Substitutions in a minibinder directed at a DUF5063 domain-containing protein

The target is a DUF5063 domain-containing protein from the Erythrobacter/Porphyrobacter group.

Target sequence: MNEHRTRIESAIHRYLSHFQPDNISSDLRDVAVSLDGLVQVYFETPDVEPLSENPTEAPGIDEAAFSRNAARFFEGDDVIWLVDSKGGHDQDPVCTFATSELAEIANDLTKVLWEFKNGAEADAIWEFRFGYQSHWGDHLHRVRHYLHGLAAW

Starting minibinder sequence: SSEYMDALGALAYKLFVAAREYEESGDKEAAREELEEIFEDFLEENPDFEGAKDLMEDYIEKILNAPDPTKKVKELLAELKEWILENFLGQ

Backbone model:
Amino acid sequence: MNEHRTRIESAIHRYLSHFQPDNISSDLRDVAVSLDGLVQVYFETPDVEPLSENPTEAPGIDEAAFSRNAARFFEGDDVIWLVDSKGGHDQDPVCTFATSELAEIANDLTKVLWEFKNGAEADAIWEFRFGYQSHWGDHLHRVRHYLHGLAAW
Amino acid sequence: SSEYMDALGALAYKLFVAAREYEESGDKEAAREELEEIFEDFLEENPDFEGAKDLMEDYIEKILNAPDPTKKVKELLAELKEWILENFLGQ
Repeated sequence: MNEHRTRIESAIHRYLSHFQPDNISSDLRDVAVSLDGLVQVYFETPDVEPLSENPTEAPGIDEAAFSRNAARFFEGDDVIWLVDSKGGHDQDPVCTFATSELAEIANDLTKVLWEFKNGAEADAIWEFRFGYQSHWGDHLHRVRHYLHGLAAW
Repeated sequence: SSEYMDALGALAYKLFVAAREYEESGDKEAAREELEEIFEDFLEENPDFEGAKDLMEDYIEKILNAPDPTKKVKELLAELKEWILENFLGQ
């Protein structure tokens, strides 16, 4: 039980570390590898029942500060063209922004860390798993594909 | 992303399509009318962006007179992202 918490928290901190204002050493490959680490931890983590029926309203990130820090990885152009892979031939593409996708992931995972610290461990694990299934996982796979094309491997 | 970045993404799609059509046709007056309609519809759907109206309208002629209209659209989007960060997402 505690090893899963440790693995989740470590994977989250590794991801968030790239976007700290004083981090000058991370590159796009490091970001992509840390996203892969989050997916790995998800699949290693067993399902749990939450203890709370009402979600705690955890604070999120400072989106403006995060987005400005994330922009360092993209030379003024982070536009992603998306086609919903489950859409029909008549569904229009959309655009999103890599910095926004990274922020969506960071916001959810910051809330998971807050719940580990301030709430029940089971609720935090449940939010981590549910977020992959329903929210930050989709953003991760969108941006991970984009990063594959940009990063030096 | 925030609802504001989602709105900007929807605008971005329409602007890139319009810029591509202009690059292919060379019809500046048709492109001007299309850009005006895109911004008018966007502001109607997203009234919180009224403070960026002059920025968007100033870019109509910049896009139409640029050697690379698509690059000029990217420049507008970068300015609108910064505007969103300054006006909606806090500091």

All structures and effects on binding described here are computed predictions, not laboratory measurements.

The first mutant carries M5F+Y13A in the binder's first helix, where M5 grazes target F97 and S100, and Y13 rests against target W81 and P93. Predicted affinity rises, and both substitutions are carried forward. F5 settles against target S100, while A13 keeps the tyrosine's partners and adds target V94. A small side chain may let the helix sit closer, although the gain could equally come from F5.

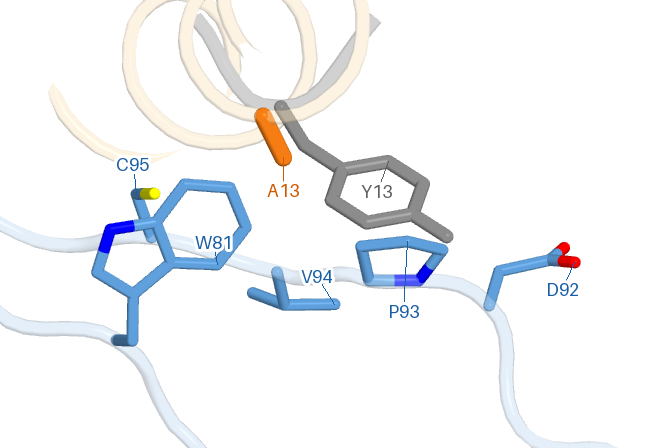
Y13A beside target W81, P93, V94 and C95, with the old side chain in gray, the new one in orange and target residues in blue. In every panel, a dashed line is a polar contact in that particular model; the discussion ignores those that don't recur across predictions.

F5M+L8A+E82I+L85R alters both the first and fourth helices. Binder F5 touches target S100, L8 lies against target F97, E82 forms a salt bridge with target R68, and L85 contacts target A64 and R68. The combination is predicted to destabilize the complex severely. The binder can no longer be placed reliably, perhaps because it gives up nonpolar surface and trades a negative charge near target R68 for a positive one.

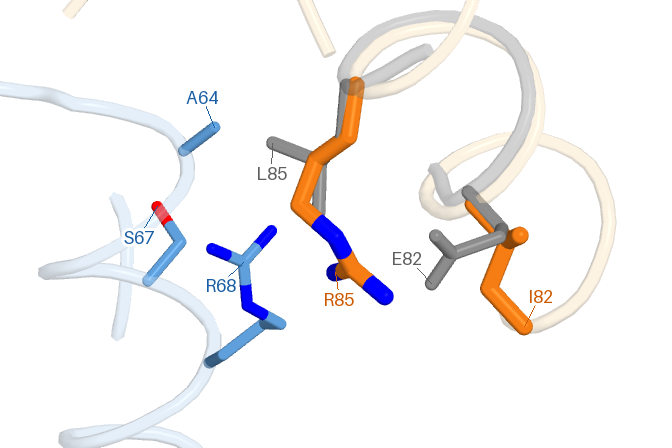
L85R and E82I with target A64, S67 and R68.

In S2N+A10V+D58A+E86D, the original S2 makes a backbone hydrogen bond to target E104 from the N-terminal loop. A10 and E86 only brush target C95 and R68, respectively, and D58 in the third helix has no persistent partner. The modelled interaction gets stronger, making this the best design so far. N2 keeps the backbone bond and adds a hydrogen bond to target E63, D86 forms a salt bridge with target R68, and binder S1 gains a backbone hydrogen bond to target H135. These polar links plausibly explain the gain, since contacts at positions 10 and 58 are unchanged.

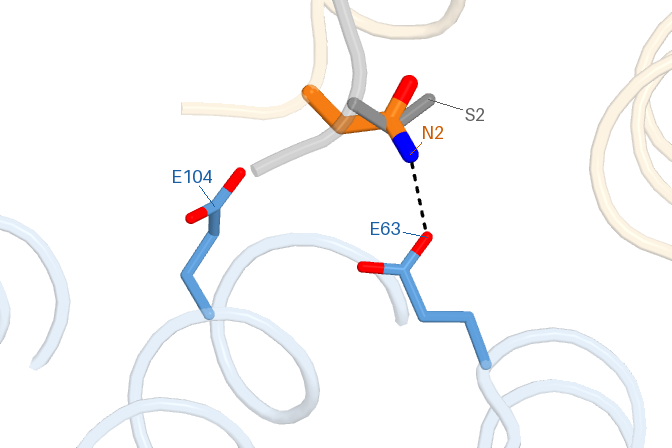
S2N with target E63 and E104.

G9W+K81N replaces a first-helix glycine whose backbone hydrogen-bonds to that of target C95, and a fourth-helix lysine that pairs with target D78 and leans on target F97. Predicted affinity falls steeply, and no dependable binding arrangement emerges. Tryptophan probably obstructs the close approach of the backbones, though losing the lysine's charge and reach may also matter.

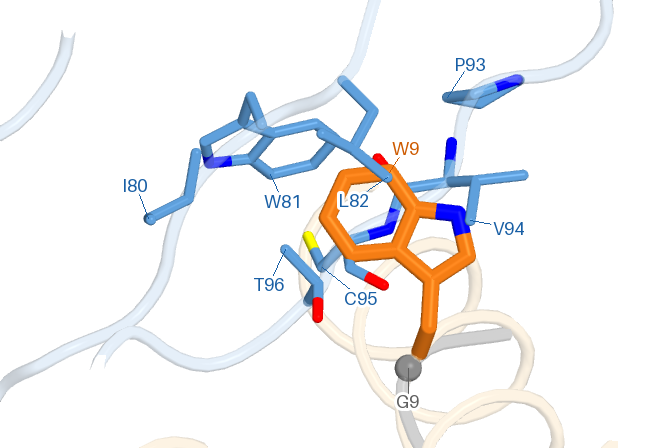
G9W laid onto the earlier design's pose, among target residues including W81, P93, V94 and C95.

L8I+A13D changes two first-helix residues, L8 against target F97 and A13 against target W81, P93 and V94. The modelled interaction gets much weaker, leaving the binder's position uncertain. Burying aspartate's charge in a nonpolar patch is likely to be costly, and the β-branched isoleucine may suit the helix less well than leucine.

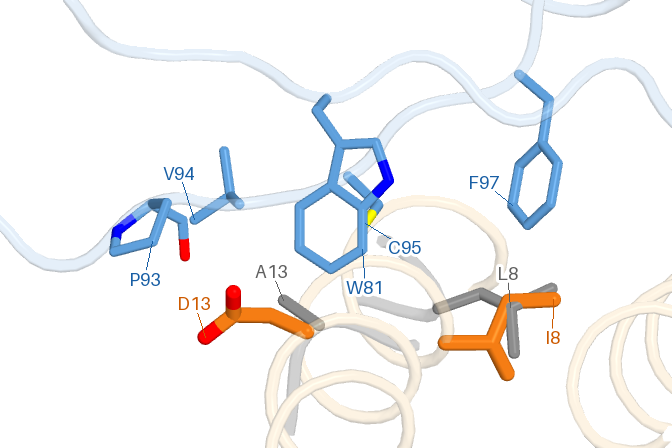
A13D and L8I with target W81, P93, V94, C95 and F97.

K74R+E82K concerns the fourth helix, where K74 lies against target D77 in a salt bridge and E82 pairs with target R68. Predicted affinity decreases. R74 keeps the bridge but not the packing, and K82 finds no lasting partner. Binder L85 and D86 also lose their contacts with target R68, which suggests that the charge reversal repels this arginine, although the effect of K74R cannot be separated.

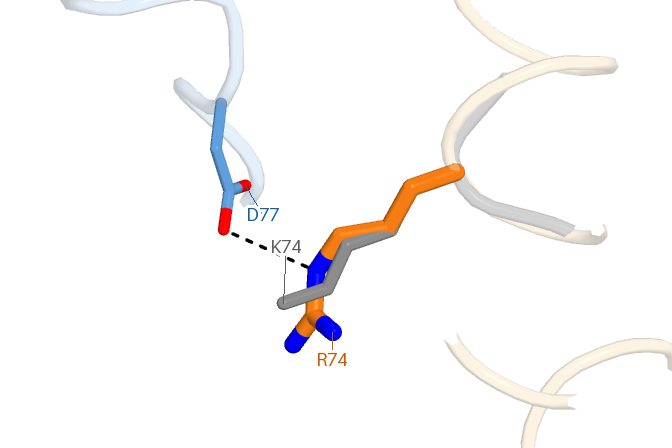
K74R beside target D77.

In A13V+L85Q, the alanine being replaced sits against target W81, P93 and V94, and the leucine against target A64, S67 and R68. The pair is predicted to destabilize the complex greatly. With no trustworthy structure, the cause can only be inferred: branched valine may fit poorly at position 13, and polar glutamine may be a poor substitute for leucine against the target helix.

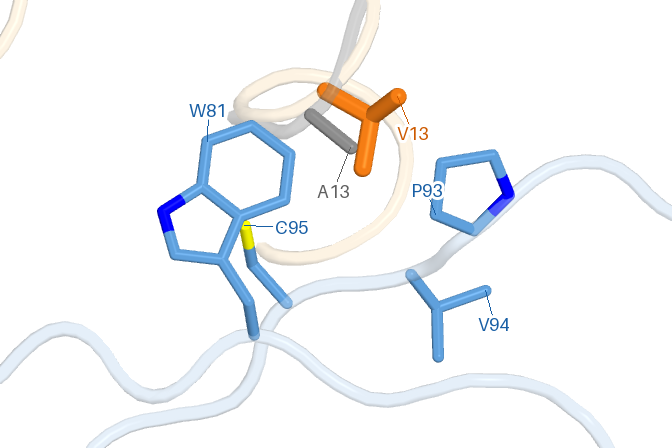
A13V with target W81, P93, V94 and C95.

G9Y+L89H exchanges the glycine bonded to the backbone of target C95, along with L89, which contacts target E63 from the binder's C-terminal loop. Predicted affinity decreases sharply, and the binder has no well-defined placement. As with tryptophan, an aromatic ring at position 9 would probably hold the backbones apart, but the histidine may contribute.

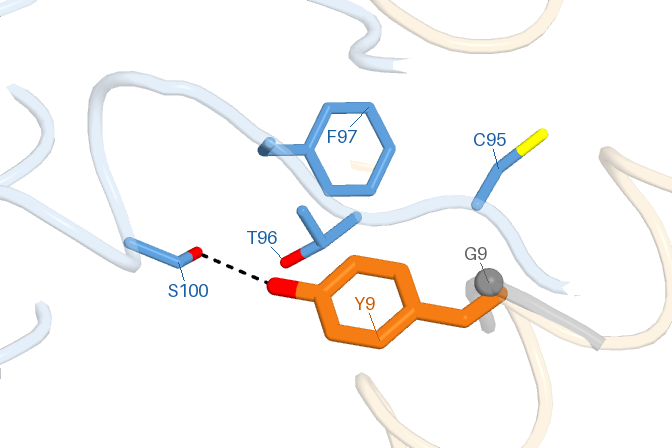
G9Y with target C95, T96, F97 and S100.

F16L+V17I changes neighbours in the first helix. F16 lies against target V79 and W81, whereas V17 scarcely reaches target P93. Predicted affinity increases, and this mutant becomes the best design so far. L16 retains target W81 but gives up V79, while I17 now rests on both W81 and P93 of the target. Shifting bulk from position 16 to 17 appears to match this nonpolar surface better, though neither substitution is tested alone.

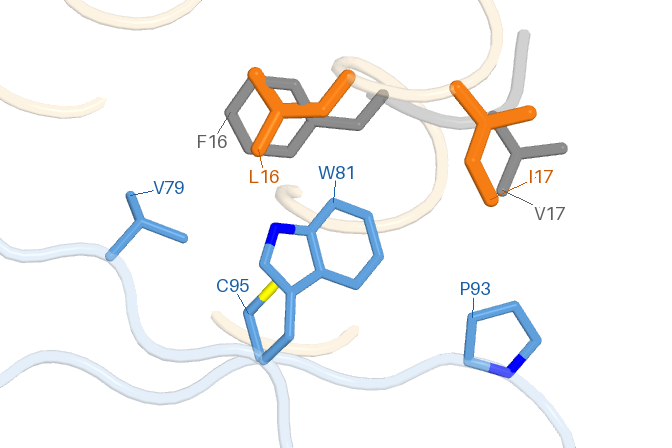
F16L and V17I with target V79, W81, P93 and C95.

E82D+L85M replaces the glutamate paired with target R68 and the leucine lying on target A64, S67 and R68. Predicted affinity is essentially unchanged, and the substitutions are not kept. The shorter D82 only skims target R68, and M85 holds target A64 and R68 but not S67. Methionine seems to supply adequate nonpolar contact, and binder D86 may make the salt bridge from position 82 dispensable.

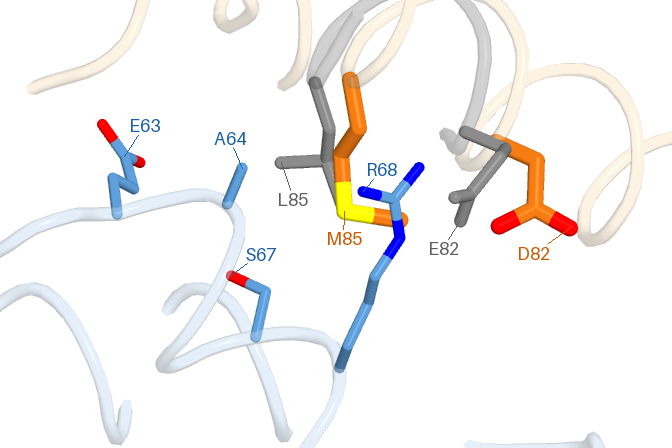
L85M and E82D with target E63, A64, S67 and R68.

In L16A+K74I+L77F+L85M, the original L16 contacts target W81, K74 pairs with target D77, L77 grazes target V79, and L85 meets target A64, S67 and R68. The modelled interaction gets far weaker. A16 still touches target W81, and F77 now lies on target V79 and F97, but I74 meets target D77 without a salt bridge. M85 again lacks target S67, and binder F5 loses target S100. Since M85 is tolerated in the preceding mutant, the lost charge, the smaller residue at 16 or the added bulk at 77 are likelier causes.

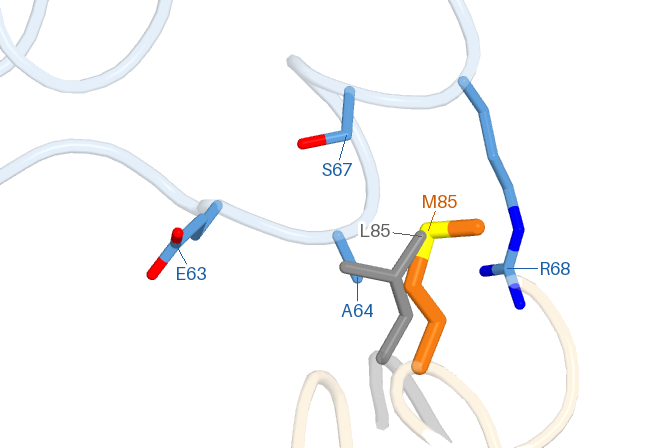
L85M with target E63, A64, S67 and R68.

N2R+L8F+L85Y+L89K replaces the asparagine bonded to target E63 and E104, together with the leucines on target F97 (L8), on A64, S67 and R68 (L85), and on E63 (L89). Predicted affinity falls by a wide margin. R2 loses the hydrogen bonds and lies near the like charge of target R142. F8 stays on target F97, Y85 contacts target E63, A64 and S67, and K89 disengages. Binder L16 regains target V79, but K81 loses target F97 and D86 its bridge to target R68. Charge repulsion and displacement by the larger rings may both contribute.

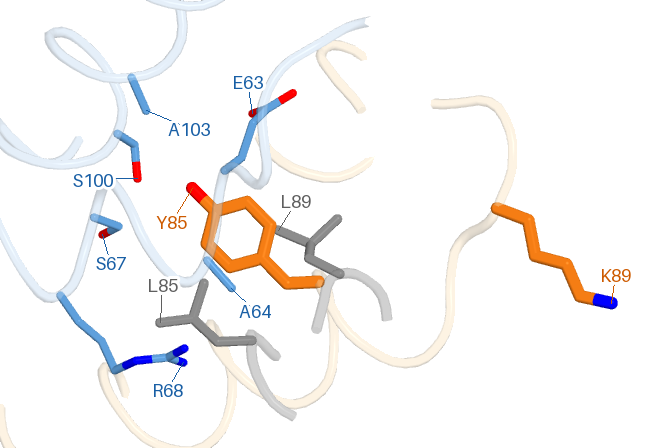
L85Y and L89K with target residues including E63, A64, S67 and R68.

A12G+I17V+E82D+L85D involves A12, which rests on target C95, I17 on target W81 and P93, and E82 and L85, which both engage target R68. These substitutions are predicted to destabilize the complex markedly, and no reliable arrangement is found. V17 and D82 are each tolerated in other designs, so suspicion falls on glycine, which can loosen a helix, and on the charge replacing leucine at 85.

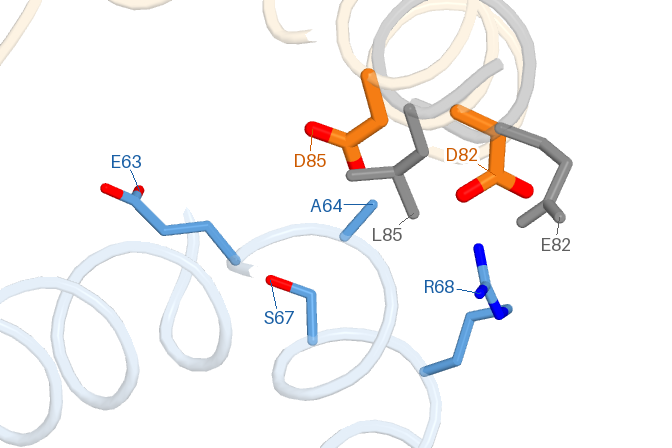
L85D and E82D with target E63, A64, S67 and R68.

In S1E+L16A+L85A+L89D, the original S1 makes backbone hydrogen bonds to target E104 and H135. L16 touches target W81, while L85 and L89 lie along the target helix between E63 and R68. A large decrease in predicted affinity follows, with the binding geometry unresolved. Removing three leucines probably strips away too much packing, and the new carboxylates may be repelled by target E104 and E63.

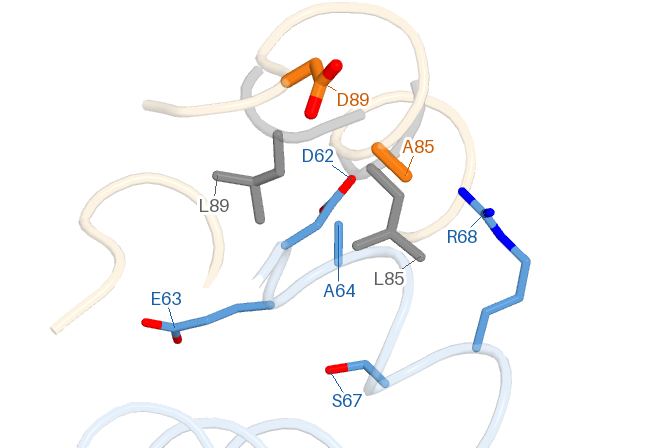
L85A and L89D with target D62, E63, A64, S67 and R68.

S1D+G9S+K74Y+L77M changes S1, bonded to target E104 and H135, and G9, bonded to target C95. It also replaces K74, the partner of target D77, and L77, at the edge of target V79. The modelled interaction gets very much weaker, and the binder cannot be positioned with confidence. Even serine may be too large at position 9, but the lost lysine charge and an acid near target E104 are also plausible causes.

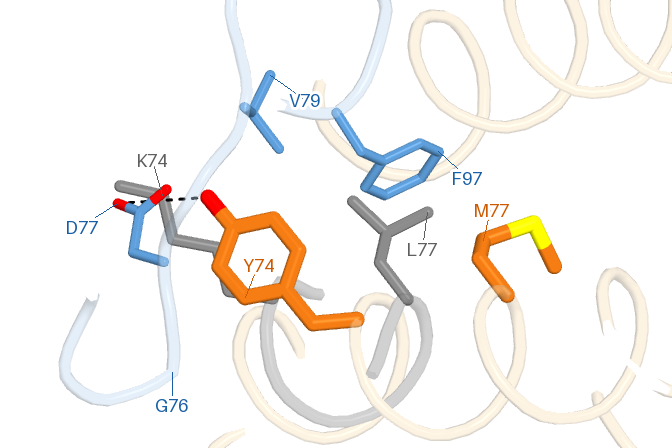
K74Y and L77M with target G76, D77, V79 and F97.

A13F+L85V returns to the alanine on target W81, P93 and V94 and the leucine on target A64, S67 and R68. Predicted affinity falls greatly. F13 keeps the alanine's partners and adds target C95, yet binder I17 loses target P93, and V85 reaches only target A64. The ring may displace the nearby isoleucine, while valine seems too short to cover the leucine's site.

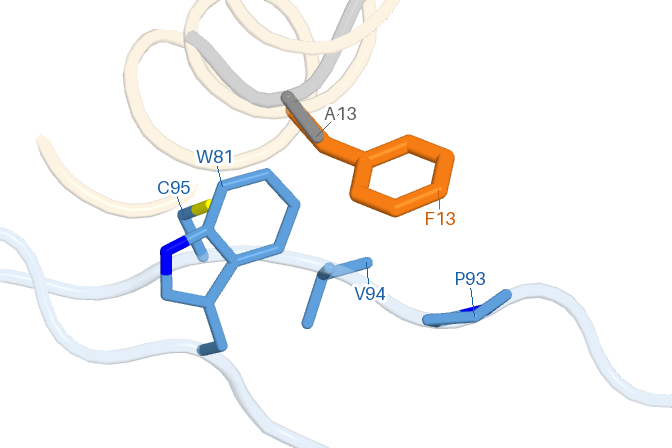
A13F with target W81, P93, V94 and C95.

The best design overall is the one obtained with F16L+V17I, which differs from the start by S2N+M5F+A10V+Y13A+F16L+V17I+D58A+E86D. Its interface is modelled with confidence, and its predicted affinity is far above that of the starting design.

Final minibinder sequence: SNEYFDALGVLAAKLLIAAREYEESGDKEAAREELEEIFEDFLEENPDFEGAKDLMEAYIEKILNAPDPTKKVKELLAELKEWILDNFLGQ

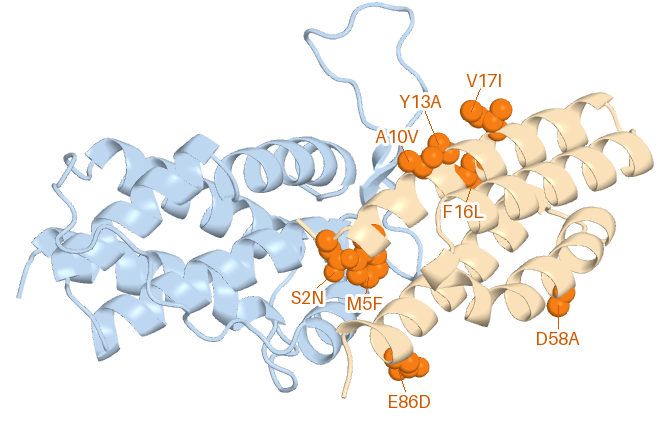
The whole final complex, with the target in pale blue, the binder in pale orange and side chains that differ from the start as orange spheres.

The predictions favor a binder whose first helix lies close against target W81, P93, V94, C95 and F97. This means glycine at binder position 9 for the backbone hydrogen bond and alanines at 12 and 13, flanked by the larger nonpolar F5, L8, L16 and I17. Against the target helix spanning E63 to R68, they favor leucine at 85, with methionine tolerated, and leucine at 89. Complementary polar groups complete the interface: binder K74 and K81 face target D77 and D78, acids at 82 and 86 face target R68, and binder S1 and N2 between them hydrogen-bond to target E63, E104 and H135.

The predictions disfavor designs with a side chain at 9, bulk or charge at 13, or a polar, short or aromatic residue at 85. The same holds for positive charge at 2 or 82, acids at 1, loss of the lysine charges at 74 and 81, and replacement of the contacting leucines by alanine or charged residues. Because every mutant combines substitutions, these preferences are inferences from groups of changes, best supported at positions 9, 13 and 85, where several different side chains are compared.